The target is a response regulator transcription factor from the Terrabacteria group, possibly just one domain of it: MDYENTHQLTDHQIRILRLVSHGLTNKEIAGFLKVKERTVEFHLSQIFQRLEVSSRTAAVLKAERLGLLNRRYR

The starting binder is a nanobody of 118 residues: QVQLQESGGGLVQPGGSLRLSCAASGSTFIILVMGWYRQVPGKERELVATITRGGSTNFADSARGRFTISRGNAKNTVYLQMNNLKPEDTAVYYCWSFVFTSDEYETWGQGTQVTVSS

Predicted complex (target, then binder):
């Protein structure tokens, strides 16, 4: 079973995790995405479950290791 | 477009202080996060500190307690106050911004050298 191939984060969830990686609070993320803070909390819990992590720091580290947080430069 | 211009780098003795400034120009209202990364030759850039538009700050462990980050009145300038500098703080310091629109991207300044030497 290839564990790396079964992750299923949505584009929206990846976007949330990218904002987390830049240091935004859940309140700030909610404001920028125009959603309720509880919606951000729900997505983060799904992200943690899918990545099998229990913290924001671990989620960011694992997502970076998996190449999920593509950085775009201009 | 967002463009970033750093200033304030230089040579300083251990224990000394420097204040780095970064001015953003262009469409600055779309900047969500500004901050500083640093790079030692042969190593990847590493986070030093960030500040969000809302005022939330984040610091690398190596900077916490010694560095502070703040914004200017117009929120398009960011300052890094570096105190109690150590030789391991020697690096090129890059201003960095994260732009959040329909097309998210990062922008970097050209870098400013900080050298901490006895």
């Amino acid at each position: 079973m290839d564990y790396e191939n079964t992750h299923q984060l949505t584009d929206h969830q990846i976007r949330i995790l990218r904002l987390v990686s830049h240091g935004l609070t859940n309140k700030e993320i909610a404001g920028f995405l125009k959603v309720k803070e509880r919606t951000v909390e729900f997505h983060l819990s799904q992200i943690f479950q899918r990545l099998e992590v229990s913290s924001r720091t671990a989620a960011v580290l694992k997502a970076e290791r998996l190449g999920l947080l593509n950085r775009r430069y201009r | 477009q967002v463009q970033l211009q750093e200033s304030g780098g230089g040579l300083v003795q251990p224990g000394g202080s420097l204040r780095l400034s970064c001015a953003a120009s262009g469409s600055t209202f779309i900047i969500l996060v500004m901050g500083w990364y640093r790079q030692v030759p042969g190593k990847e850039r590493e986070l030093v500190a960030t500040i969000t538009r809302g005022g939330s700050t984040n610091f690398a462990d190596s900077a916490r307690g010694r560095f502070t980050i703040s914004r200017g009145n117009a929120k398009n300038t960011v300052y890094l106050q570096m105190n109690n500098l150590k030789p391991e703080d020697t690096a090129v310091y890059y201003c960095w911004s994260f732009v959040f629109t329909s097309d998210e991207y990062e922008t970097w300044g050209q870098g400013t050298q900080v050298t901490v030497s006895s």

Numbering runs sequentially along each chain, with no antibody scheme. All structures and binding effects described here are computed, not measured.

The target site combines helical residues (Arg15, Arg18, Leu19, His22, Glu28 and Phe32) with two loop stretches, Gly23 to Thr25 and the arginine-rich Arg71 to Arg74. The nanobody meets it with all three CDRs and a little framework. Each variant is built on the running best and compared with it.

## Glu104→Ile

What does Glu104→Ile do in CDR3? The glutamate lies against target Arg15 and forms salt bridges with Arg15 and Arg18.

The variant is much less likely to bind, by the model, and is dropped. No reliable complex emerges, probably because isoleucine offers the arginines no countercharge.

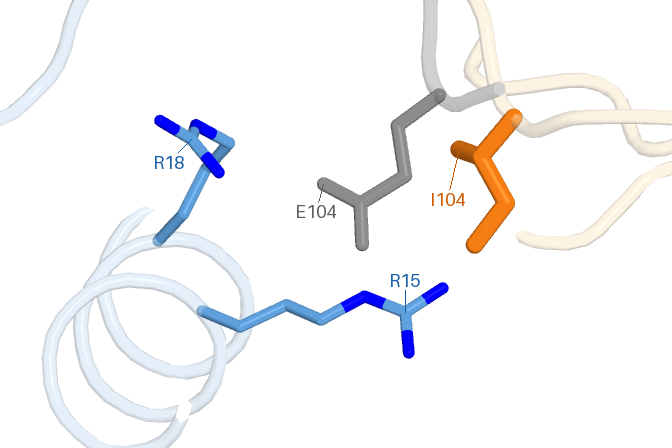
Glu104→Ile overlaid on the earlier pose near Arg15 and Arg18, with the old side chain gray, the new one orange and target residues blue. These views use one predicted model apiece and draw its polar contacts as dashes; the text follows the consensus of the predictions, so the two can differ.

## Ser56→Thr

How does Ser56→Thr fare in CDR2? The serine hydrogen-bonds to target Glu28.

The modelled interaction gets stronger, and this variant becomes the running best. Threonine keeps the hydrogen bond and also touches target Thr25. Its extra methyl group likely adds packing without sacrificing the hydroxyl.

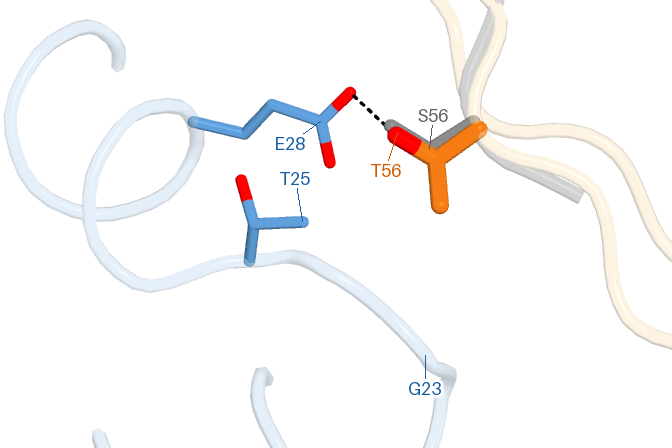
Ser56→Thr with target Gly23, Thr25 and Glu28.

## Trp96→Arg

What follows from Trp96→Arg? This CDR3 tryptophan rests against target His22.

The variant is expected to be a much weaker binder and is set aside. The model cannot place it with confidence. Arginine gives up a broad aromatic face and brings positive charge near target Arg71, and either could be costly.

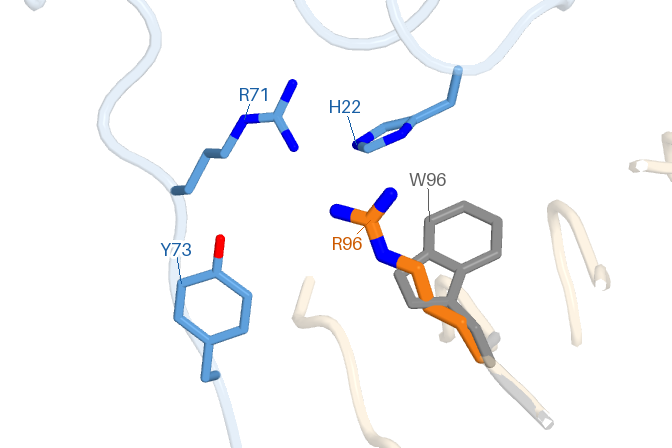
Trp96→Arg overlaid on the earlier pose, with target His22, Arg71 and Tyr73.

## Glu106→Trp

What happens with Glu106→Trp in CDR3? The glutamate touches target His22 and Tyr73, forms a salt bridge with Arg71, and makes backbone-to-backbone hydrogen bonds with Arg72 and Arg74.

The modelled interaction gets much weaker, so glutamate stays. Tryptophan lies against the target's Arg71 and Tyr73 and retains the backbone bond to Arg74, but the salt bridge, the His22 contact and the bond to Arg72 disappear. Extra bulk apparently cannot replace that polar network.

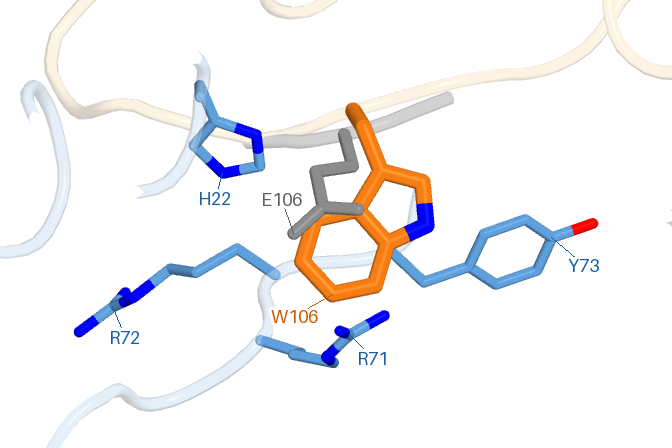
Glu106→Trp with target His22, Arg71, Arg72 and Tyr73.

## Phe100→Leu

How does the target respond to Phe100→Leu? In the running best, this CDR3 ring contacts target Phe32.

The variant is expected to be a weaker binder and is not kept. Leucine still reaches target Phe32, so the contacts alone do not explain the decline. Two aromatic rings may simply fit together better.

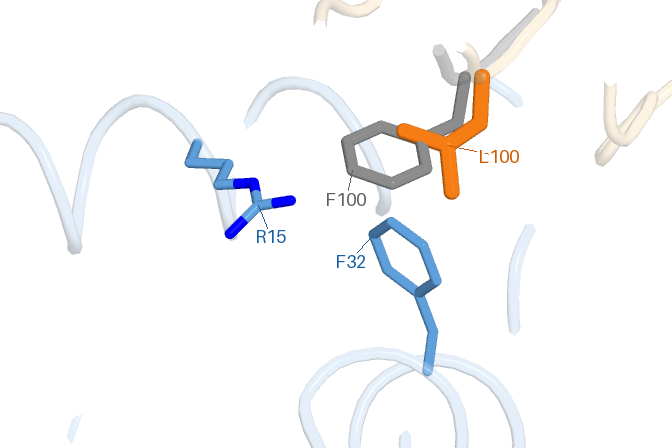
Phe100→Leu with target Arg15 and Phe32.

## Thr52→Tyr

What does Thr52→Tyr bring to CDR2? The threonine nestles against target Leu24 and Glu28 and hydrogen-bonds to the latter.

By the model, binding becomes far less likely, and threonine is retained. No dependable pose is found. Tyrosine also has a hydroxyl, but carries it beyond a large ring that probably crowds this spot.

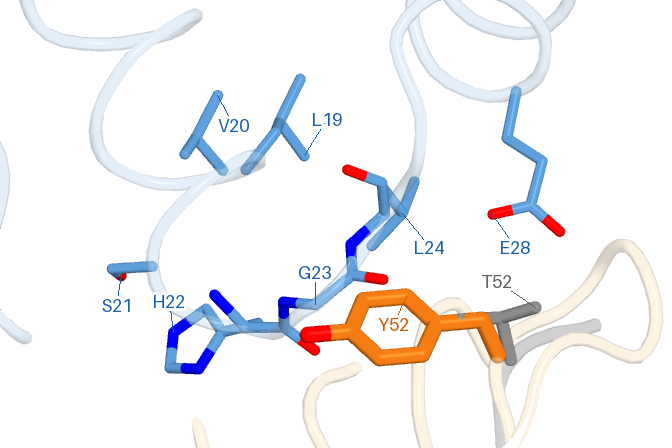
Thr52→Tyr overlaid on the earlier pose, with target Leu19 through Leu24 and Glu28.

## Phe98→Val

What is the effect of Phe98→Val? This CDR3 phenylalanine lies across target Arg18, Leu19 and His22.

The modelled interaction weakens greatly, and the substitution is discarded. The variant has no convincing placement on the target. Valine is hydrophobic too, but likely too short to span these helical residues.

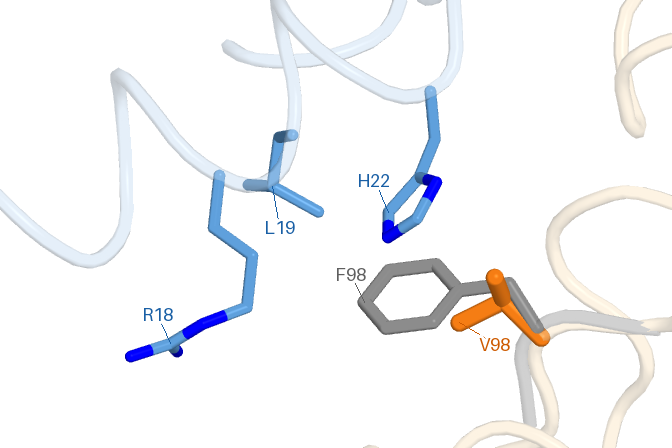
Phe98→Val overlaid on the earlier pose, with target Arg18, Leu19 and His22.

## Ser102→Asp

What comes of Ser102→Asp in CDR3? The serine has no consistent contact with the target.

This variant is more likely to bind, by the model, and takes over as the running best. Asp102 forms a salt bridge with target Arg74, and binder Thr101 gains a hydrogen bond to the same arginine. Meanwhile, binder Asp103 gives up its bridge to Arg74, and binder Glu104 loses its bridge to Arg18 and its packing against Arg15. Another acid facing this basic region plausibly outweighs those losses.

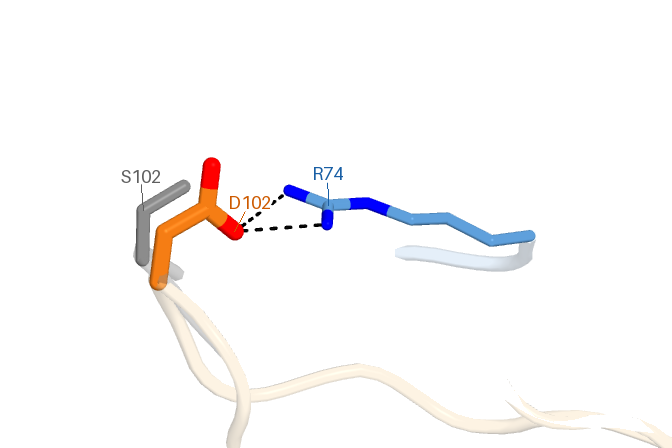
Ser102→Asp with target Arg74.

## Leu32→Lys

How does Leu32→Lys play out in CDR1? The binder's leucine sits against the target's Phe32.

A much weaker binder is expected, and the running best is unchanged. The model settles on no trustworthy complex. Leucine's branched, nonpolar shape may suit this hydrophobic patch better than a long, flexible chain with a charged tip.

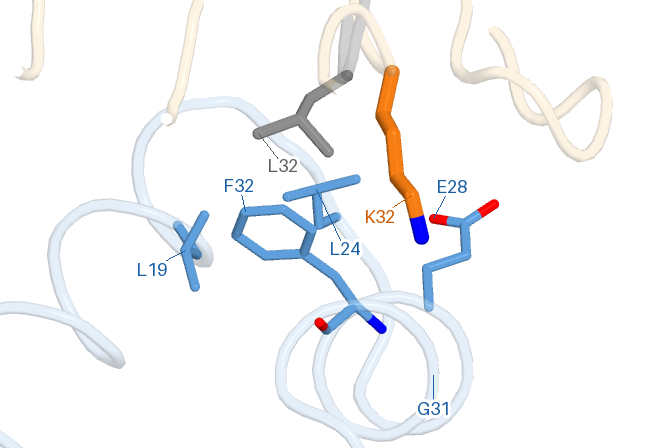
Leu32→Lys overlaid on the earlier pose, with target Leu19, Leu24, Glu28, Gly31 and Phe32.

## Thr52→Tyr alongside Asp102

What does Thr52→Tyr do now that the binder carries Asp102? The threonine still touches target Leu24 and hydrogen-bonds to Glu28.

The variant is again much less likely to bind, by the model, and is dropped. Its pose remains unresolved, consistent with a local problem of size that a change in CDR3 cannot relieve.

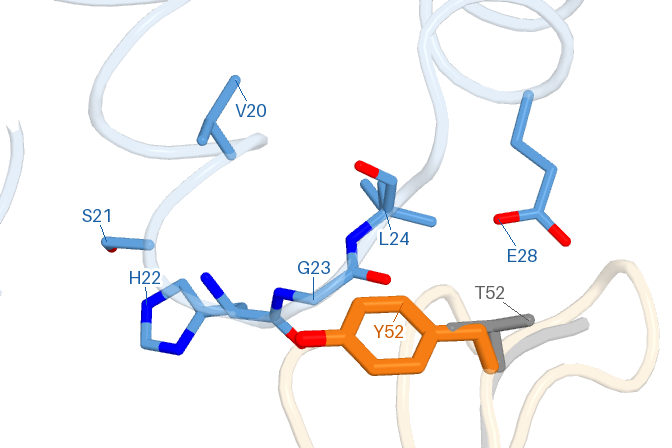
Thr52→Tyr overlaid on the earlier pose, with target Val20 through Leu24 and Glu28.

## Phe98→Val alongside Asp102

And how does Phe98→Val behave in this background? The ring still covers target Arg18, Leu19 and His22.

Once more the modelled interaction gets much weaker, so phenylalanine stays. This time the nanobody adopts a different pose, with Val98 against target Tyr73. Both results suggest that the ring helps seat the binder on the helix.

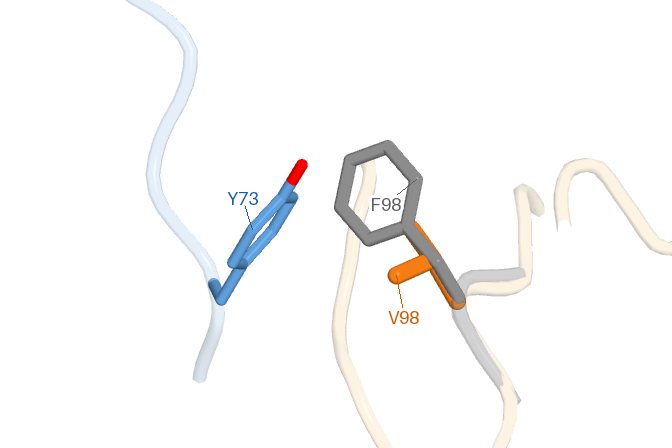
Phe98→Val with target Tyr73, the old binder overlaid on the new pose.

## Asp102→Pro

What does Asp102→Pro change? The aspartate forms a salt bridge with target Arg74.

The modelled interaction gets weaker, and aspartate is kept. Proline makes no lasting target contact. Binder Asp103 and Glu104 recover their bridges to Arg74 and Arg18, respectively, but Thr101 loses its bond to Arg74, Val33 its contact with Leu24, and Glu104 its contact with target Phe32. Like serine, proline lacks the charge that seems useful here, and it may also constrain the loop.

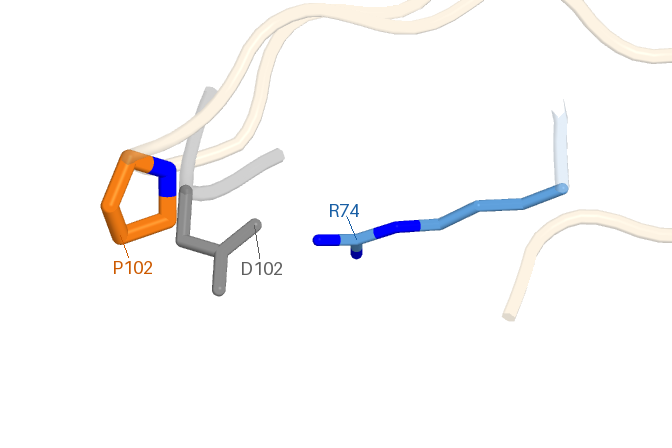
Asp102→Pro with target Arg74.

## Leu32→Met

How does Leu32→Met fare? The binder's leucine still contacts target Phe32.

The variant is expected to be a far weaker binder and is not carried forward. Methionine keeps that contact, but the CDR3 interactions shift. Binder Thr101 and Asp102 let go of Arg74 and Glu104 leaves target Phe32, while Asp103 and Glu104 regain bridges to Arg74 and Arg18. The contacts do not readily explain so large a drop. Since lysine and methionine are both unbranched, leucine's shape may matter beyond its hydrophobicity.

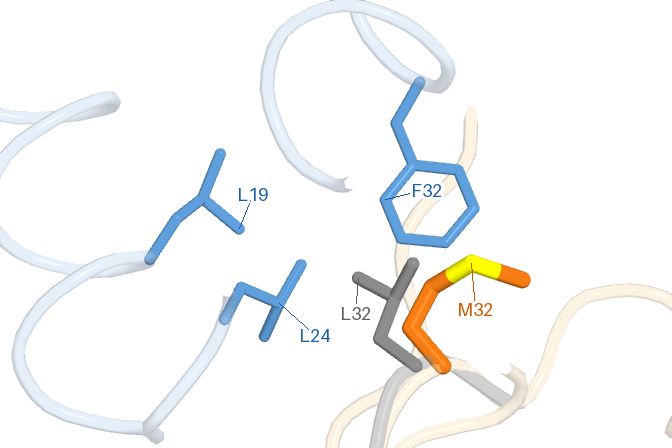
Leu32→Met with target Leu19, Leu24 and Phe32.

## Val33→Ser

What happens with Val33→Ser in CDR1? The valine touches target His22 and Leu24.

Binding is much less likely, by the model, and valine remains. The nanobody shifts to another pose, where Ser33 has no persistent target contact. A small polar side chain probably cannot fill the nonpolar space that valine occupies.

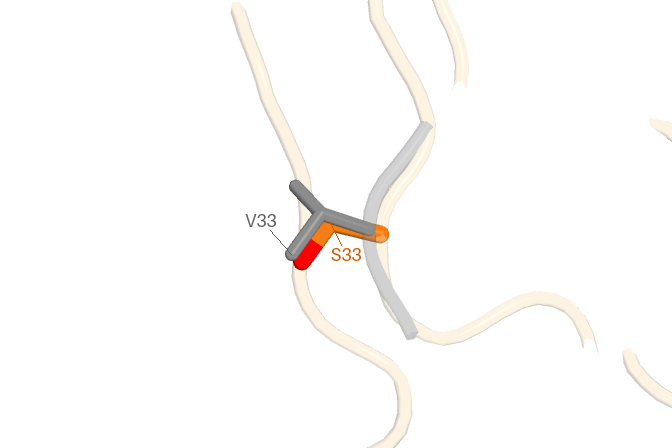
Val33→Ser, with the old binder overlaid on the new pose.

## Arg53→Phe

What results from Arg53→Phe in CDR2? The arginine makes no regular contact with the target.

The variant is expected to be a stronger binder and becomes the running best. Phe53 settles against target Leu24 and Glu28, likely extending the hydrophobic contact around Leu24. Removing a positive charge may also help against an arginine-rich target.

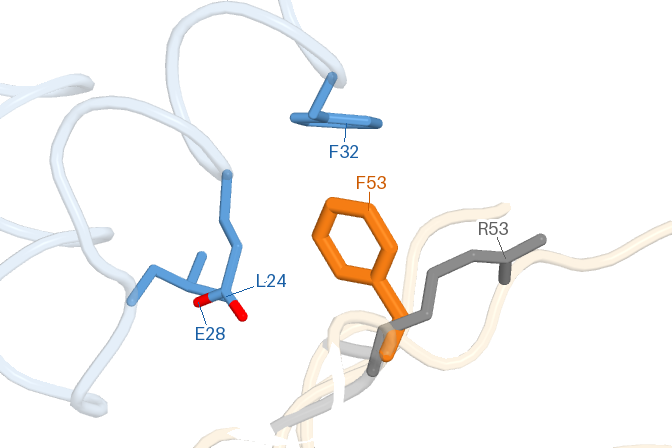
Arg53→Phe with target Leu24, Glu28 and Phe32.

## Asp103→Tyr

What does Asp103→Tyr do in CDR3? The aspartate forms a salt bridge with target Arg72.

The modelled interaction gets weaker, so the substitution is left out. Tyrosine finds no stable partner. Binder Asp102 also loses its bridge to Arg74, and binder Tyr105 no longer rests against Arg72 and Arg74. The acid apparently helps hold this stretch of CDR3 against the target's basic loop.

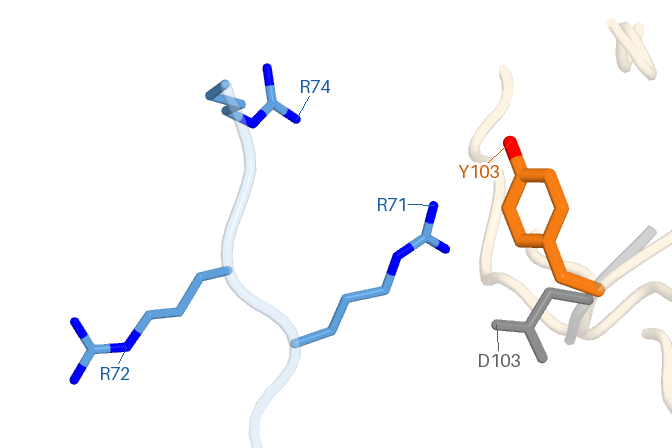
Asp103→Tyr with target Arg71, Arg72 and Arg74.

## The resulting design

The overall best carries Arg53→Phe/Ser56→Thr/Ser102→Asp. It has a confidently modelled interface and is expected to be a much stronger binder than the starting nanobody.

Its sequence is: QVQLQESGGGLVQPGGSLRLSCAASGSTFIILVMGWYRQVPGKERELVATITFGGTTNFADSARGRFTISRGNAKNTVYLQMNNLKPEDTAVYYCWSFVFTDDEYETWGQGTQVTVSS

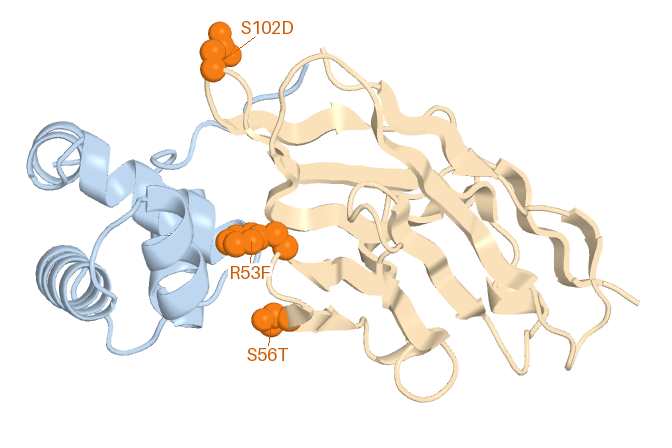
The whole complex, with the target pale blue, the binder pale orange and side chains that differ from the start as orange spheres.

## What this target wants

Against the target's Leu19, His22, Leu24 and Phe32, the predictions favor closely fitted nonpolar side chains: aromatic rings at binder positions 53, 96, 98 and 100, and branched aliphatic groups at Leu32 and Val33. Beside target Glu28, they favor compact hydroxyl-bearing residues, with threonine at binder positions 52 and 56.

Facing the target's arginines, they favor an acidic CDR3. Binder Asp102 pairs with Arg74, Asp103 with Arg72, Glu104 with Arg15, and Glu106 with Arg71, while the Glu106 backbone bonds to the same target loop.

The predictions argue against trading these acids for uncharged residues, shrinking binder Phe98, Phe100 or Val33, putting a bulky ring at position 52, or placing positive charge at 32 or 96. Even methionine is disfavored in place of binder Leu32. The modelled gains come from preserving existing interactions while adding a methyl group, a charge or a ring where the binder made little or no contact.